A proline flanked by a tyrosine and a phenylalanine marks this site, in a loop of the target, a (S)-ureidoglycine aminohydrolase cupin domain-containing protein. The surrounding surface mixes hydrophobic side chains, acidic groups and exposed backbone.

Target sequence: MTKLIRLVPEGSKGLEPCAVVPAEALLPGSAQPVERGAIELSDGETTGGIWEATPYAESFDNYPFHEMAHVISGRVVITPAGGEAQSFGPGDTYLMEKGFTGTFEVTETLRKFYFVAA

Starting design, an 84-residue minibinder: NEGERVLVELELGKYRLEVAEDEDGEFWFYVYDENGVELYYVEITERQAEKAQRIADEAKTEEEKRSAAREIYYLLFMRAKPAQ

Predicted starting complex, target first:
Amino acid sequence: MTKLIRLVPEGSKGLEPCAVVPAEALLPGSAQPVERGAIELSDGETTGGIWEATPYAESFDNYPFHEMAHVISGRVVITPAGGEAQSFGPGDTYLMEKGFTGTFEVTETLRKFYFVAA
Amino acid sequence: NEGERVLVELELGKYRLEVAEDEDGEFWFYVYDENGVELYYVEITERQAEKAQRIADEAKTEEEKRSAAREIYYLLFMRAKPAQ
């Protein structure tokens, strides 16, 4: 078969419940998000697909991946430790580099395309 | 799970994470609560299991083990299914 995948916001086979965010990562007072996602590519080194989460906040300490993400809907605020917060909404694309330390706060139910490399 | 060879066992907060190989040579990732109740499971590839094992084996200090557990969790959990 071809090595070409069209990514669509709903996932090629729909979104499935998932639980990517561990409770240990949540900031004090944060709700556990309700998550859904679709993995369109996974080869043990890279993963790409769609992820959706309801409002929540977590901390990252030495994030283990480079991540490129494109926001389909919703809003996230990402704040590097010692740096300025940046807000990303529909149509925005960001790179979060391996080693990132800071916070990730979903303020409106977020759906994004993502690609991560370990 | 019974009859499986455990390759990785790490704690992540109240969770216990496990990577195992079953009798058929398939690889699995499990998440248990603090009472040993299985919460989630997912079939993973041999490459993923080997990567998780390297991550766990390289972690020596308690801080490194916590970091390894989080890395393994992010790497493997995205396709996990609730246990019933």
């Amino acid at each position: 078969m071809t090595k070409l995948i069209r990514l669509v916001p709903e996932g090629s086979k729909g979104l499935e419940p998932c639980a990517v965010v561990p409770a240990e990562a949540l900031l004090p007072g944060s709700a556990q998000p309700v998550e859904r996602g679709a993995i369109e590519l996974s080869d043990g080194e890279t993963t790409g697909g769609i992820w959706e989460a309801t409002p929540y906040a977590e901390s990252f300490d030495n994030y283990p991946f480079h991540e490129m993400a494109h926001v389909i809907s919703g809003r996230v605020v990402i704040t590097p430790a010692g740096g300025e917060a940046q807000s990303f909404g529909p149509g925005d694309t960001y790179l979060m580099e391996k080693g990132f330390t800071g916070t990730f706060e979903v303020t409106e139910t977020l759906r994004k395309f993502y690609f991560v490399a370990a | 799970n019974e009859g499986e060879r455990v390759l990785v066992e790490l704690e992540l907060g109240k969770y216990r994470l496990e990577v195992a190989e079953d009798e058929d040579g398939e690889f699995w990732f499990y998440v248990y609560d603090e009472n040993g109740v299985e919460l989630y499971y997912v079939e993973i590839t041999e490459r993923q299991a080997e990567k998780a094992q390297r991550i766990a084996d390289e972690a020596k200090t308690e801080e490194e083990k916590r970091s390894a557990a989080r890395e393994i969790y992010y790497l493997l959990f995205m396709r996990a299914k609730p246990a019933q």

Nothing here is measured; every structure and outcome is a prediction. The binder meets the target mainly through its second helix and the loop that follows. Each mutant is built on, and compared with, the best design so far, called the reference. Replacements are always in the binder.

## Mutant 1: Pro82→Tyr

Pro82, in the binder's tail, has no lasting contact with the target. The Pro82→Tyr mutant is predicted to bind worse than the starting design. It cannot be placed on the target reliably, so contacts offer no explanation. The starting design remains the reference.

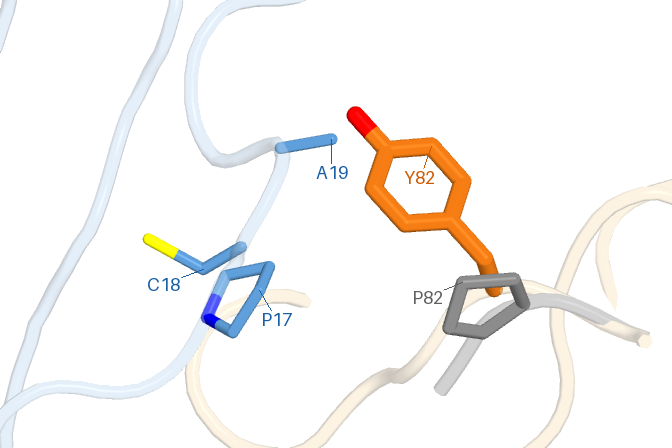
Pro82→Tyr is overlaid on the earlier pose, with the old side chain gray, the new one orange, and target Pro17, Cys18 and Ala19 blue. The close-ups each come from a single predicted structure, whose polar contacts are dashed; the text follows the consensus of the predictions, so the two can differ.

## Mutant 2: Glu71→Asn and Arg79→Thr

Glu71, on the second helix, rests against target Pro64. Arg79, in the following loop, touches target Ile39 and hydrogen-bonds to Ser42. By the model's reckoning, this mutant is a far stronger binder, and it becomes the reference.

Asn71 keeps the Pro64 contact and hydrogen-bonds to the backbone of target Asp61 and Asn62. Thr79 bonds through its backbone to target Ser42 and lies against Gly44 and Phe65. Binder Ser67 also engages target Asp61. A short, neutral amide plausibly suits this acidic stretch, but the pair alone cannot show which replacement helps.

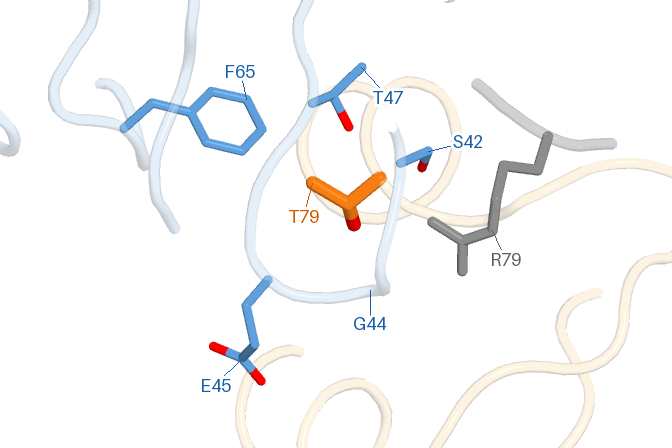
Arg79→Thr is shown near target Ser42, Gly44 and Phe65, with the old binder overlaid on the new pose.

## Mutant 3: Thr79→Arg

Thr79, which meets target Ser42, Gly44 and Phe65, reverts to arginine. The predicted effect on binding is an improvement, making this the reference.

Arg79 only grazes target Ile39 and Ser42, so its contacts do not explain the gain. The design now differs from the start solely by Glu71→Asn, which identifies that replacement as the source of the earlier advance.

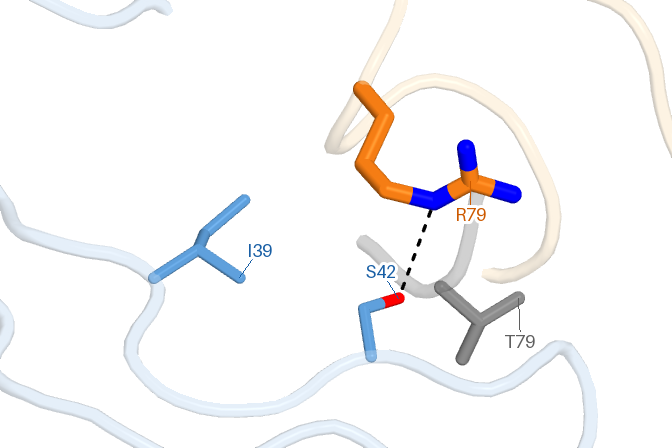
Thr79→Arg is shown near target Ile39 and Ser42, with the old binder overlaid on the new pose.

## Mutant 4: Arg47→Asn

Arg47, on the first helix, lies against target Glu45 and forms a salt bridge with it. The computed ranking places Arg47→Asn about level with the reference, which is kept.

Asn47 hydrogen-bonds to the same glutamate, while binder Lys51 loses its bond to the backbone of target Ala118. The charge pair appears dispensable when a neutral polar contact takes its place.

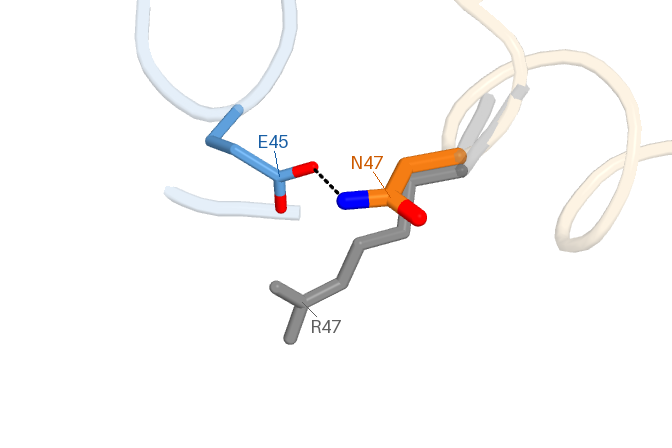
Arg47→Asn is shown beside target Glu45.

## Mutant 5: Arg70→Ile

Arg70, on the second helix, leans on target Glu24 and Ala25. The Arg70→Ile mutant is predicted to bind the target better, and it is carried forward as the reference.

Ile70 touches the same residues. Binder Arg66 gains a hydrogen bond to the backbone of target Glu24, and binder Tyr74 reaches target Tyr63. A compact hydrophobic side chain may let the helix settle more snugly, and position 70 seems not to need a positive charge despite the nearby glutamate.

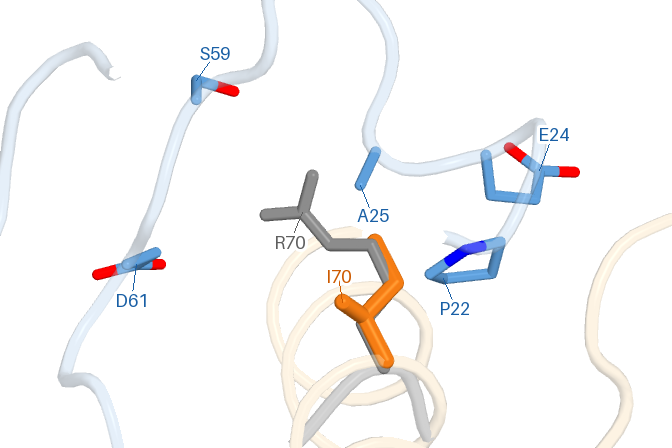
Arg70→Ile is shown with target Pro22, Glu24, Ala25, Ser59 and Asp61.

## Mutant 6: Arg79→Thr and Pro82→Tyr

Arg79 now rests on target Ile39, while Pro82 has no stable partner. The model rates the double mutant a weaker binder than the reference, and neither replacement is kept.

Thr79 makes a backbone-to-backbone hydrogen bond with target Gly44 and touches Phe65, but Tyr82 finds no lasting contact. Binder Tyr74 trades target Tyr63 and Pro64 for Val20. Each new residue has fared worse in an earlier comparison, so both may contribute.

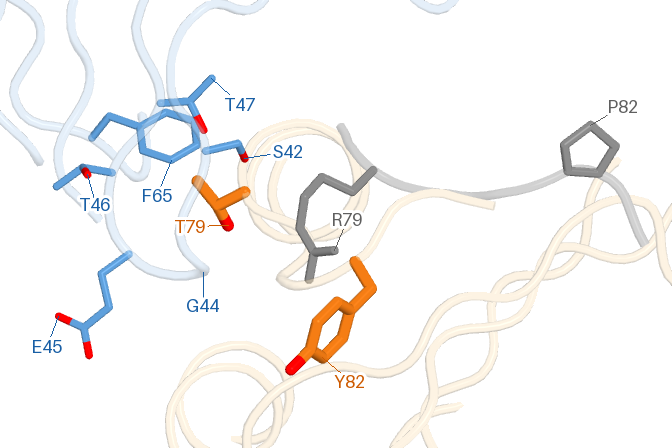
Arg79→Thr and Pro82→Tyr are shown with target Ser42, Gly44 and Phe65, the old binder overlaid on the new pose.

## Mutant 7: Asn71→Gln and Arg79→Thr

Asn71 bonds to the backbone of target Asp61 and Asn62 and touches Pro64; Arg79 touches target Ile39. The computed effect on binding is a large reduction, so the reference stands.

Gln71 still bonds to the Asp61 backbone and to Asn62, but gives up the Asn62 backbone and Pro64. Thr79 again meets target Ser42, Gly44 and Phe65. The longer amide probably fits the loop less well, though its cost is mixed here with that of threonine.

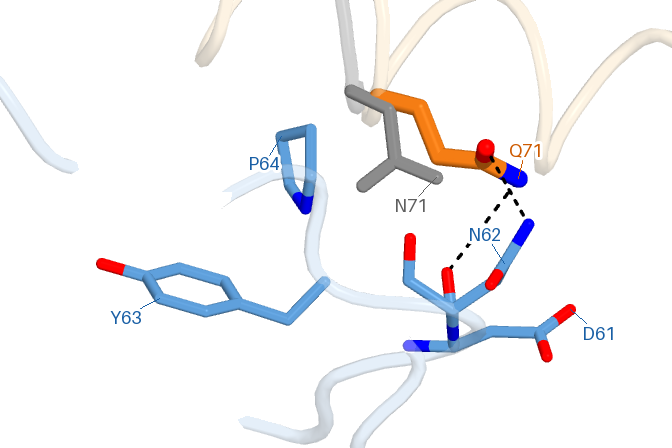
Asn71→Gln is shown with target Asp61, Asn62, Tyr63 and Pro64.

## Mutant 8: Tyr73→Val and Tyr74→Val

Both tyrosines sit on the second helix. Tyr73 covers target Val20 and Pro22 and bonds to the Ala19 backbone. Tyr74 nestles among target Pro22, Phe60, Tyr63 and Pro64 and bonds to Glu58. The prediction places this mutant far below the reference.

No trustworthy pose emerges. Valine lacks both the broad ring and the hydroxyl, so lost packing and hydrogen bonding are likely causes, with each position's share unresolved. Both tyrosines stay.

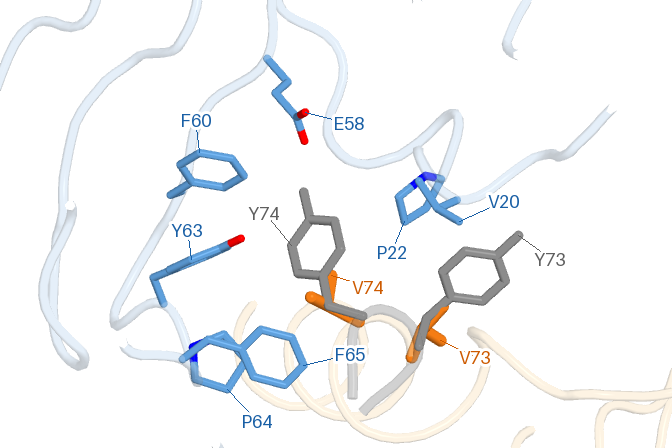
Tyr73→Val and Tyr74→Val are shown with target Val20, Pro22, Glu58, Phe60, Tyr63 and Pro64.

## Mutant 9: Ile70→Phe

Ile70 sits against target Glu24 and Ala25. With Ile70→Phe, the design is expected to bind far worse, so isoleucine is retained.

Phe70 touches the same pair, but binder Gly13 and Arg66 lose their hydrogen bonds to target Glu24. The ring may be too bulky to let those neighbours approach. With arginine also trailing isoleucine, compactness seems to matter here, and hydrophobicity alone is not enough.

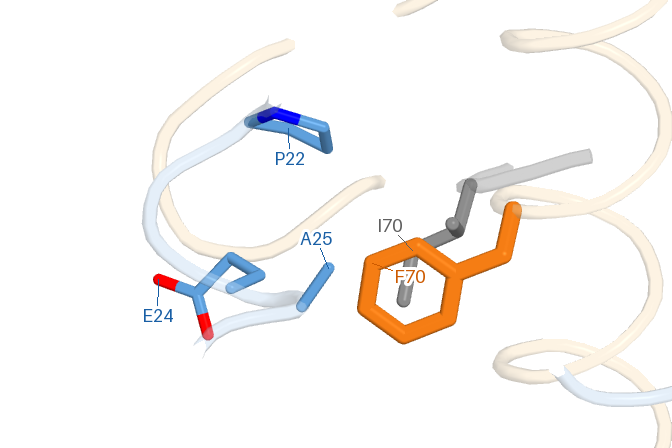
Ile70→Phe is shown with target Pro22, Glu24 and Ala25.

## Mutant 10: Phe77→Ile

Phe77, just past the second helix, contacts target Ala19. By the model's reckoning, the mutant is about as good a binder as the reference, which is unchanged.

Ile77 only brushes target Ala19 and Val20, and binder Arg79 picks up target Ser42. The aromatic ring apparently adds little that isoleucine cannot supply.

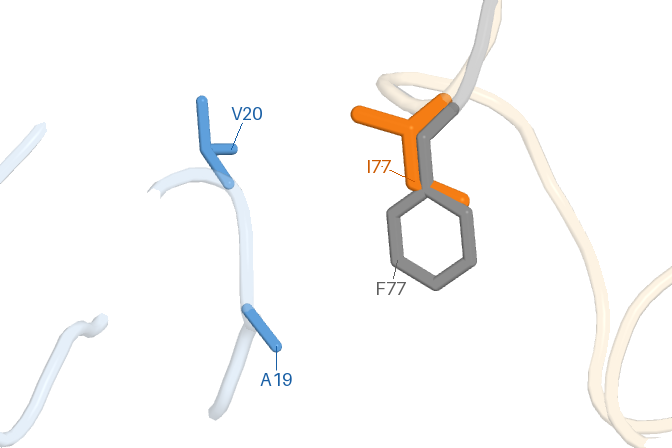
Phe77→Ile is shown beside target Ala19 and Val20.

## Mutant 11: Lys51→Ile and Ala80→Lys

Lys51, on the first helix, touches target Ala118 and lies near the like-charged target Lys98. Ala80, in the tail, has no persistent contact. The modelled effect of the pair on binding is a reduction, and both are dropped.

Ile51 keeps the Ala118 contact, and Lys80 finds no steady partner. Binder Tyr74 loses target Tyr63, and binder Met78 loses target Thr47. Removing an apparent repulsion brings no net benefit in this combination, and either replacement could be responsible.

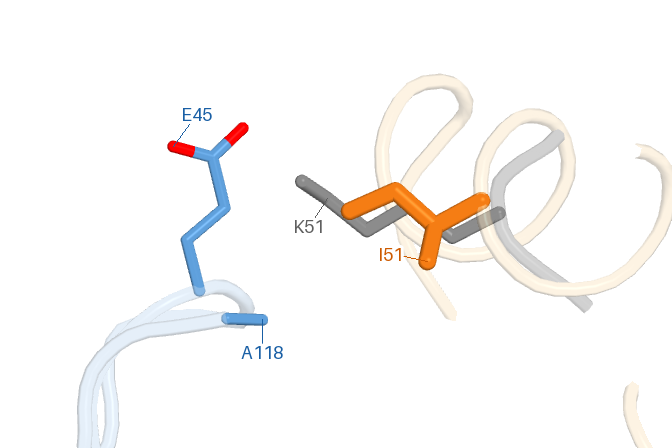
Lys51→Ile is shown with target Glu45 and Ala118.

## Mutant 12: Asn71→Gln

Asn71, which holds the backbone of target Asp61 and Asn62 and touches Pro64, is now replaced on its own. The computed ranking puts Asn71→Gln below the reference.

Gln71 again bonds to Asp61 and Asn62 while losing the Asn62 backbone and Pro64. Since the amide chemistry is unchanged, the extra methylene is the likely problem. The drop is milder than in mutant 7, consistent with an added cost from Thr79 there. Asparagine stays.

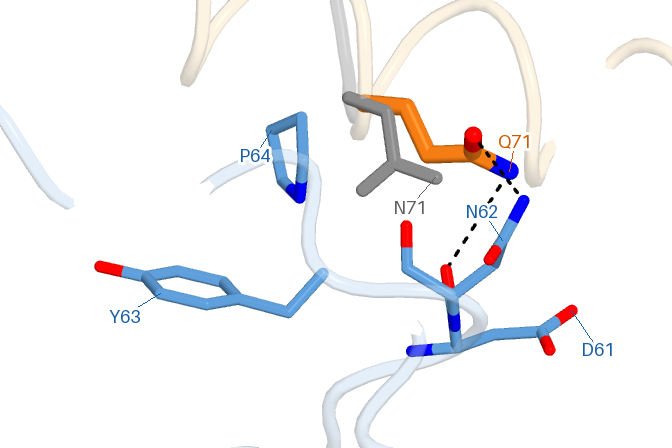
Asn71→Gln is shown beside target Asp61, Asn62, Tyr63 and Pro64.

## Mutant 13: Pro82→Tyr

Pro82 still has no settled contact in the current reference. Here the Pro82→Tyr mutant is predicted to bind worse, and it is set aside.

This time Tyr82 reaches the target, bonding to the backbone of Pro17 and Cys18 and resting on Cys18. Meanwhile binder Tyr73 loses target Val20, and binder Phe77 loses target Ala19. New contacts at the edge may come at the expense of existing ones, or proline may usefully restrain the tail.

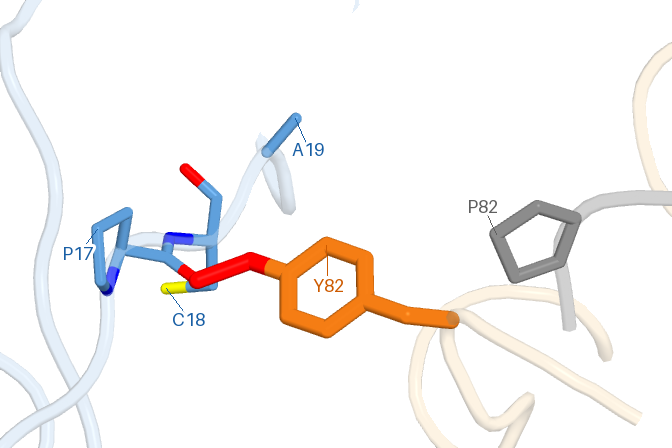
Pro82→Tyr is shown near target Pro17, Cys18 and Ala19, with the old binder overlaid on the new pose.

## Mutant 14: Leu75→Glu and Met78→Glu

Leu75, on the second helix, lies against target Phe65, and Met78, in the next loop, against target Ile39 and Thr47. The model judges this mutant a far weaker binder than the reference, which stands.

Glu75 still touches Phe65, while Glu78 touches Ile39 and hydrogen-bonds to target Tyr114. Pulling carboxylates out of water onto this largely nonpolar patch probably costs more than the new bond repays. The separate effects are unknown.

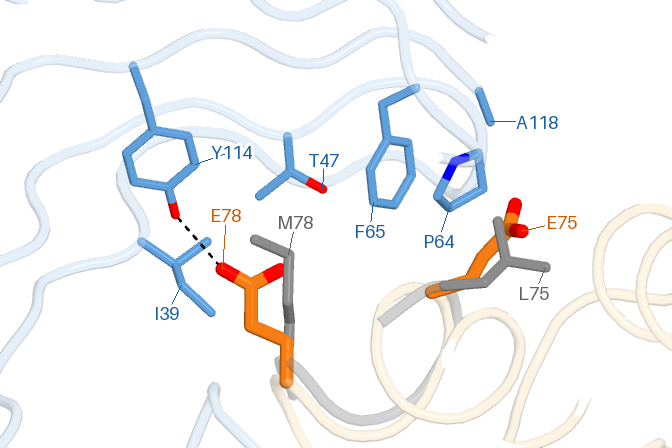
Leu75→Glu and Met78→Glu are shown with target Ile39, Thr47, Phe65 and Tyr114.

## Mutant 15: Asn71→Glu

Asn71, the partner of target Asp61, Asn62 and Pro64, returns to the starting glutamate. The predicted effect on binding is a large reduction, so the reversion is rejected.

Glu71 touches and hydrogen-bonds to Asn62, but the bonds to the target backbone are gone. It shares glutamine's extra length, cannot donate hydrogen bonds when charged, and brings negative charge near Asp61, which may explain why it fares worse than glutamine.

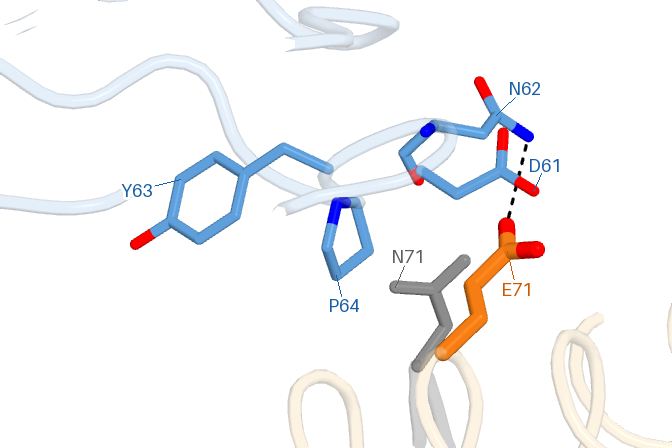
Asn71→Glu is shown with target Asp61, Asn62, Tyr63 and Pro64.

## Mutant 16: Tyr73→Leu

Tyr73 bonds to the backbone of target Ala19 and spans Val20 and Pro22. The prediction places Tyr73→Leu below the reference, and tyrosine is kept.

Leu73 retains only Pro22, and binder Tyr74 loses target Tyr63 and Pro64. Tyrosine's reach and hydroxyl seem useful in themselves, and may also help seat the neighbouring ring.

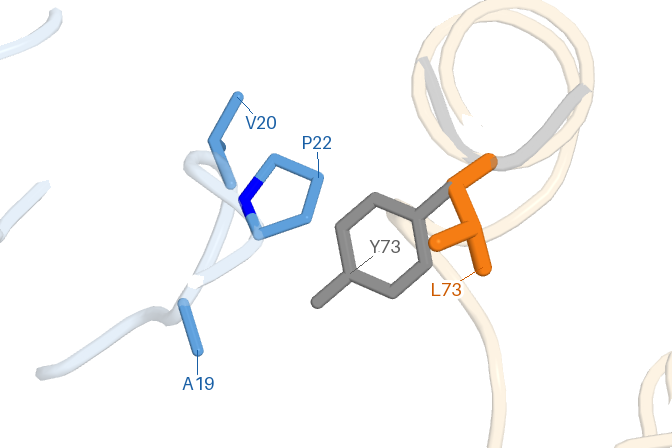
Tyr73→Leu is shown with target Ala19, Val20 and Pro22.

## Mutant 17: Leu12→Val

Leu12, on the first strand, rests against target Glu24. The Leu12→Val mutant is expected to bind worse, leaving the reference in place.

Val12 still touches Glu24, but the backbone of binder Gly13 loses its hydrogen bond to that residue, and binder Tyr73 loses target Val20. The shorter, β-branched side chain may shift the adjoining loop.

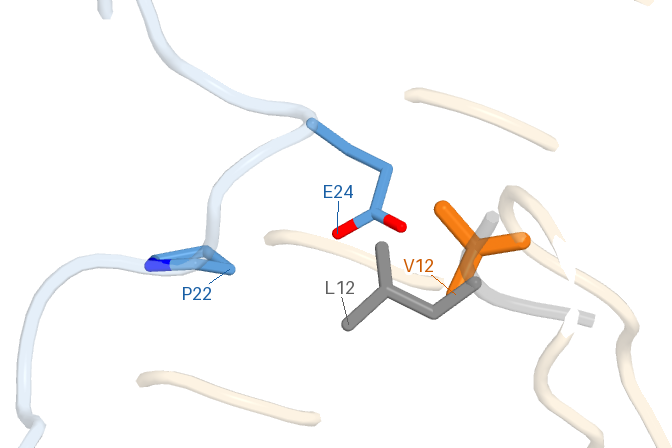
Leu12→Val is shown beside target Pro22 and Glu24.

## The resulting design

The best design is mutant 5, which carries Arg70→Ile and Glu71→Asn. It is predicted to bind far better than the start, and its interface is modelled with confidence.

Final sequence: NEGERVLVELELGKYRLEVAEDEDGEFWFYVYDENGVELYYVEITERQAEKAQRIADEAKTEEEKRSAAINIYYLLFMRAKPAQ

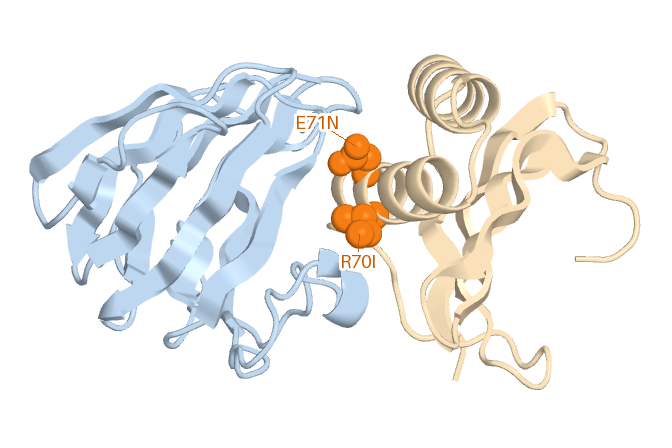
The final complex is shown with the target pale blue, the binder pale orange, and the side chains changed by Arg70→Ile and Glu71→Asn as orange spheres.

The predictions favor a binder whose second helix carries the interface with closely fitted side chains. Position 71 does best with asparagine, a short amide that meets the backbone of target Asp61 and Asn62. Position 70 prefers compact, hydrophobic isoleucine against target Glu24 and Ala25. Tyrosines at 73 and 74 combine packing around target Pro22 with hydrogen bonds, and nonpolar residues at 75 and 78 suit target Phe65 and Ile39, although 74, 75 and 78 are tested only in double mutants.

Around that core, the predictions favor keeping binder Leu12, Arg79 and Pro82, and they tolerate asparagine at 47 and isoleucine at 77. They argue against a longer or acidic residue at 71, a bulky ring at 70, smaller aliphatic residues in place of the tyrosines, paired glutamates at 75 and 78, and threonine at 79 or tyrosine at 82, even where these add contacts of their own.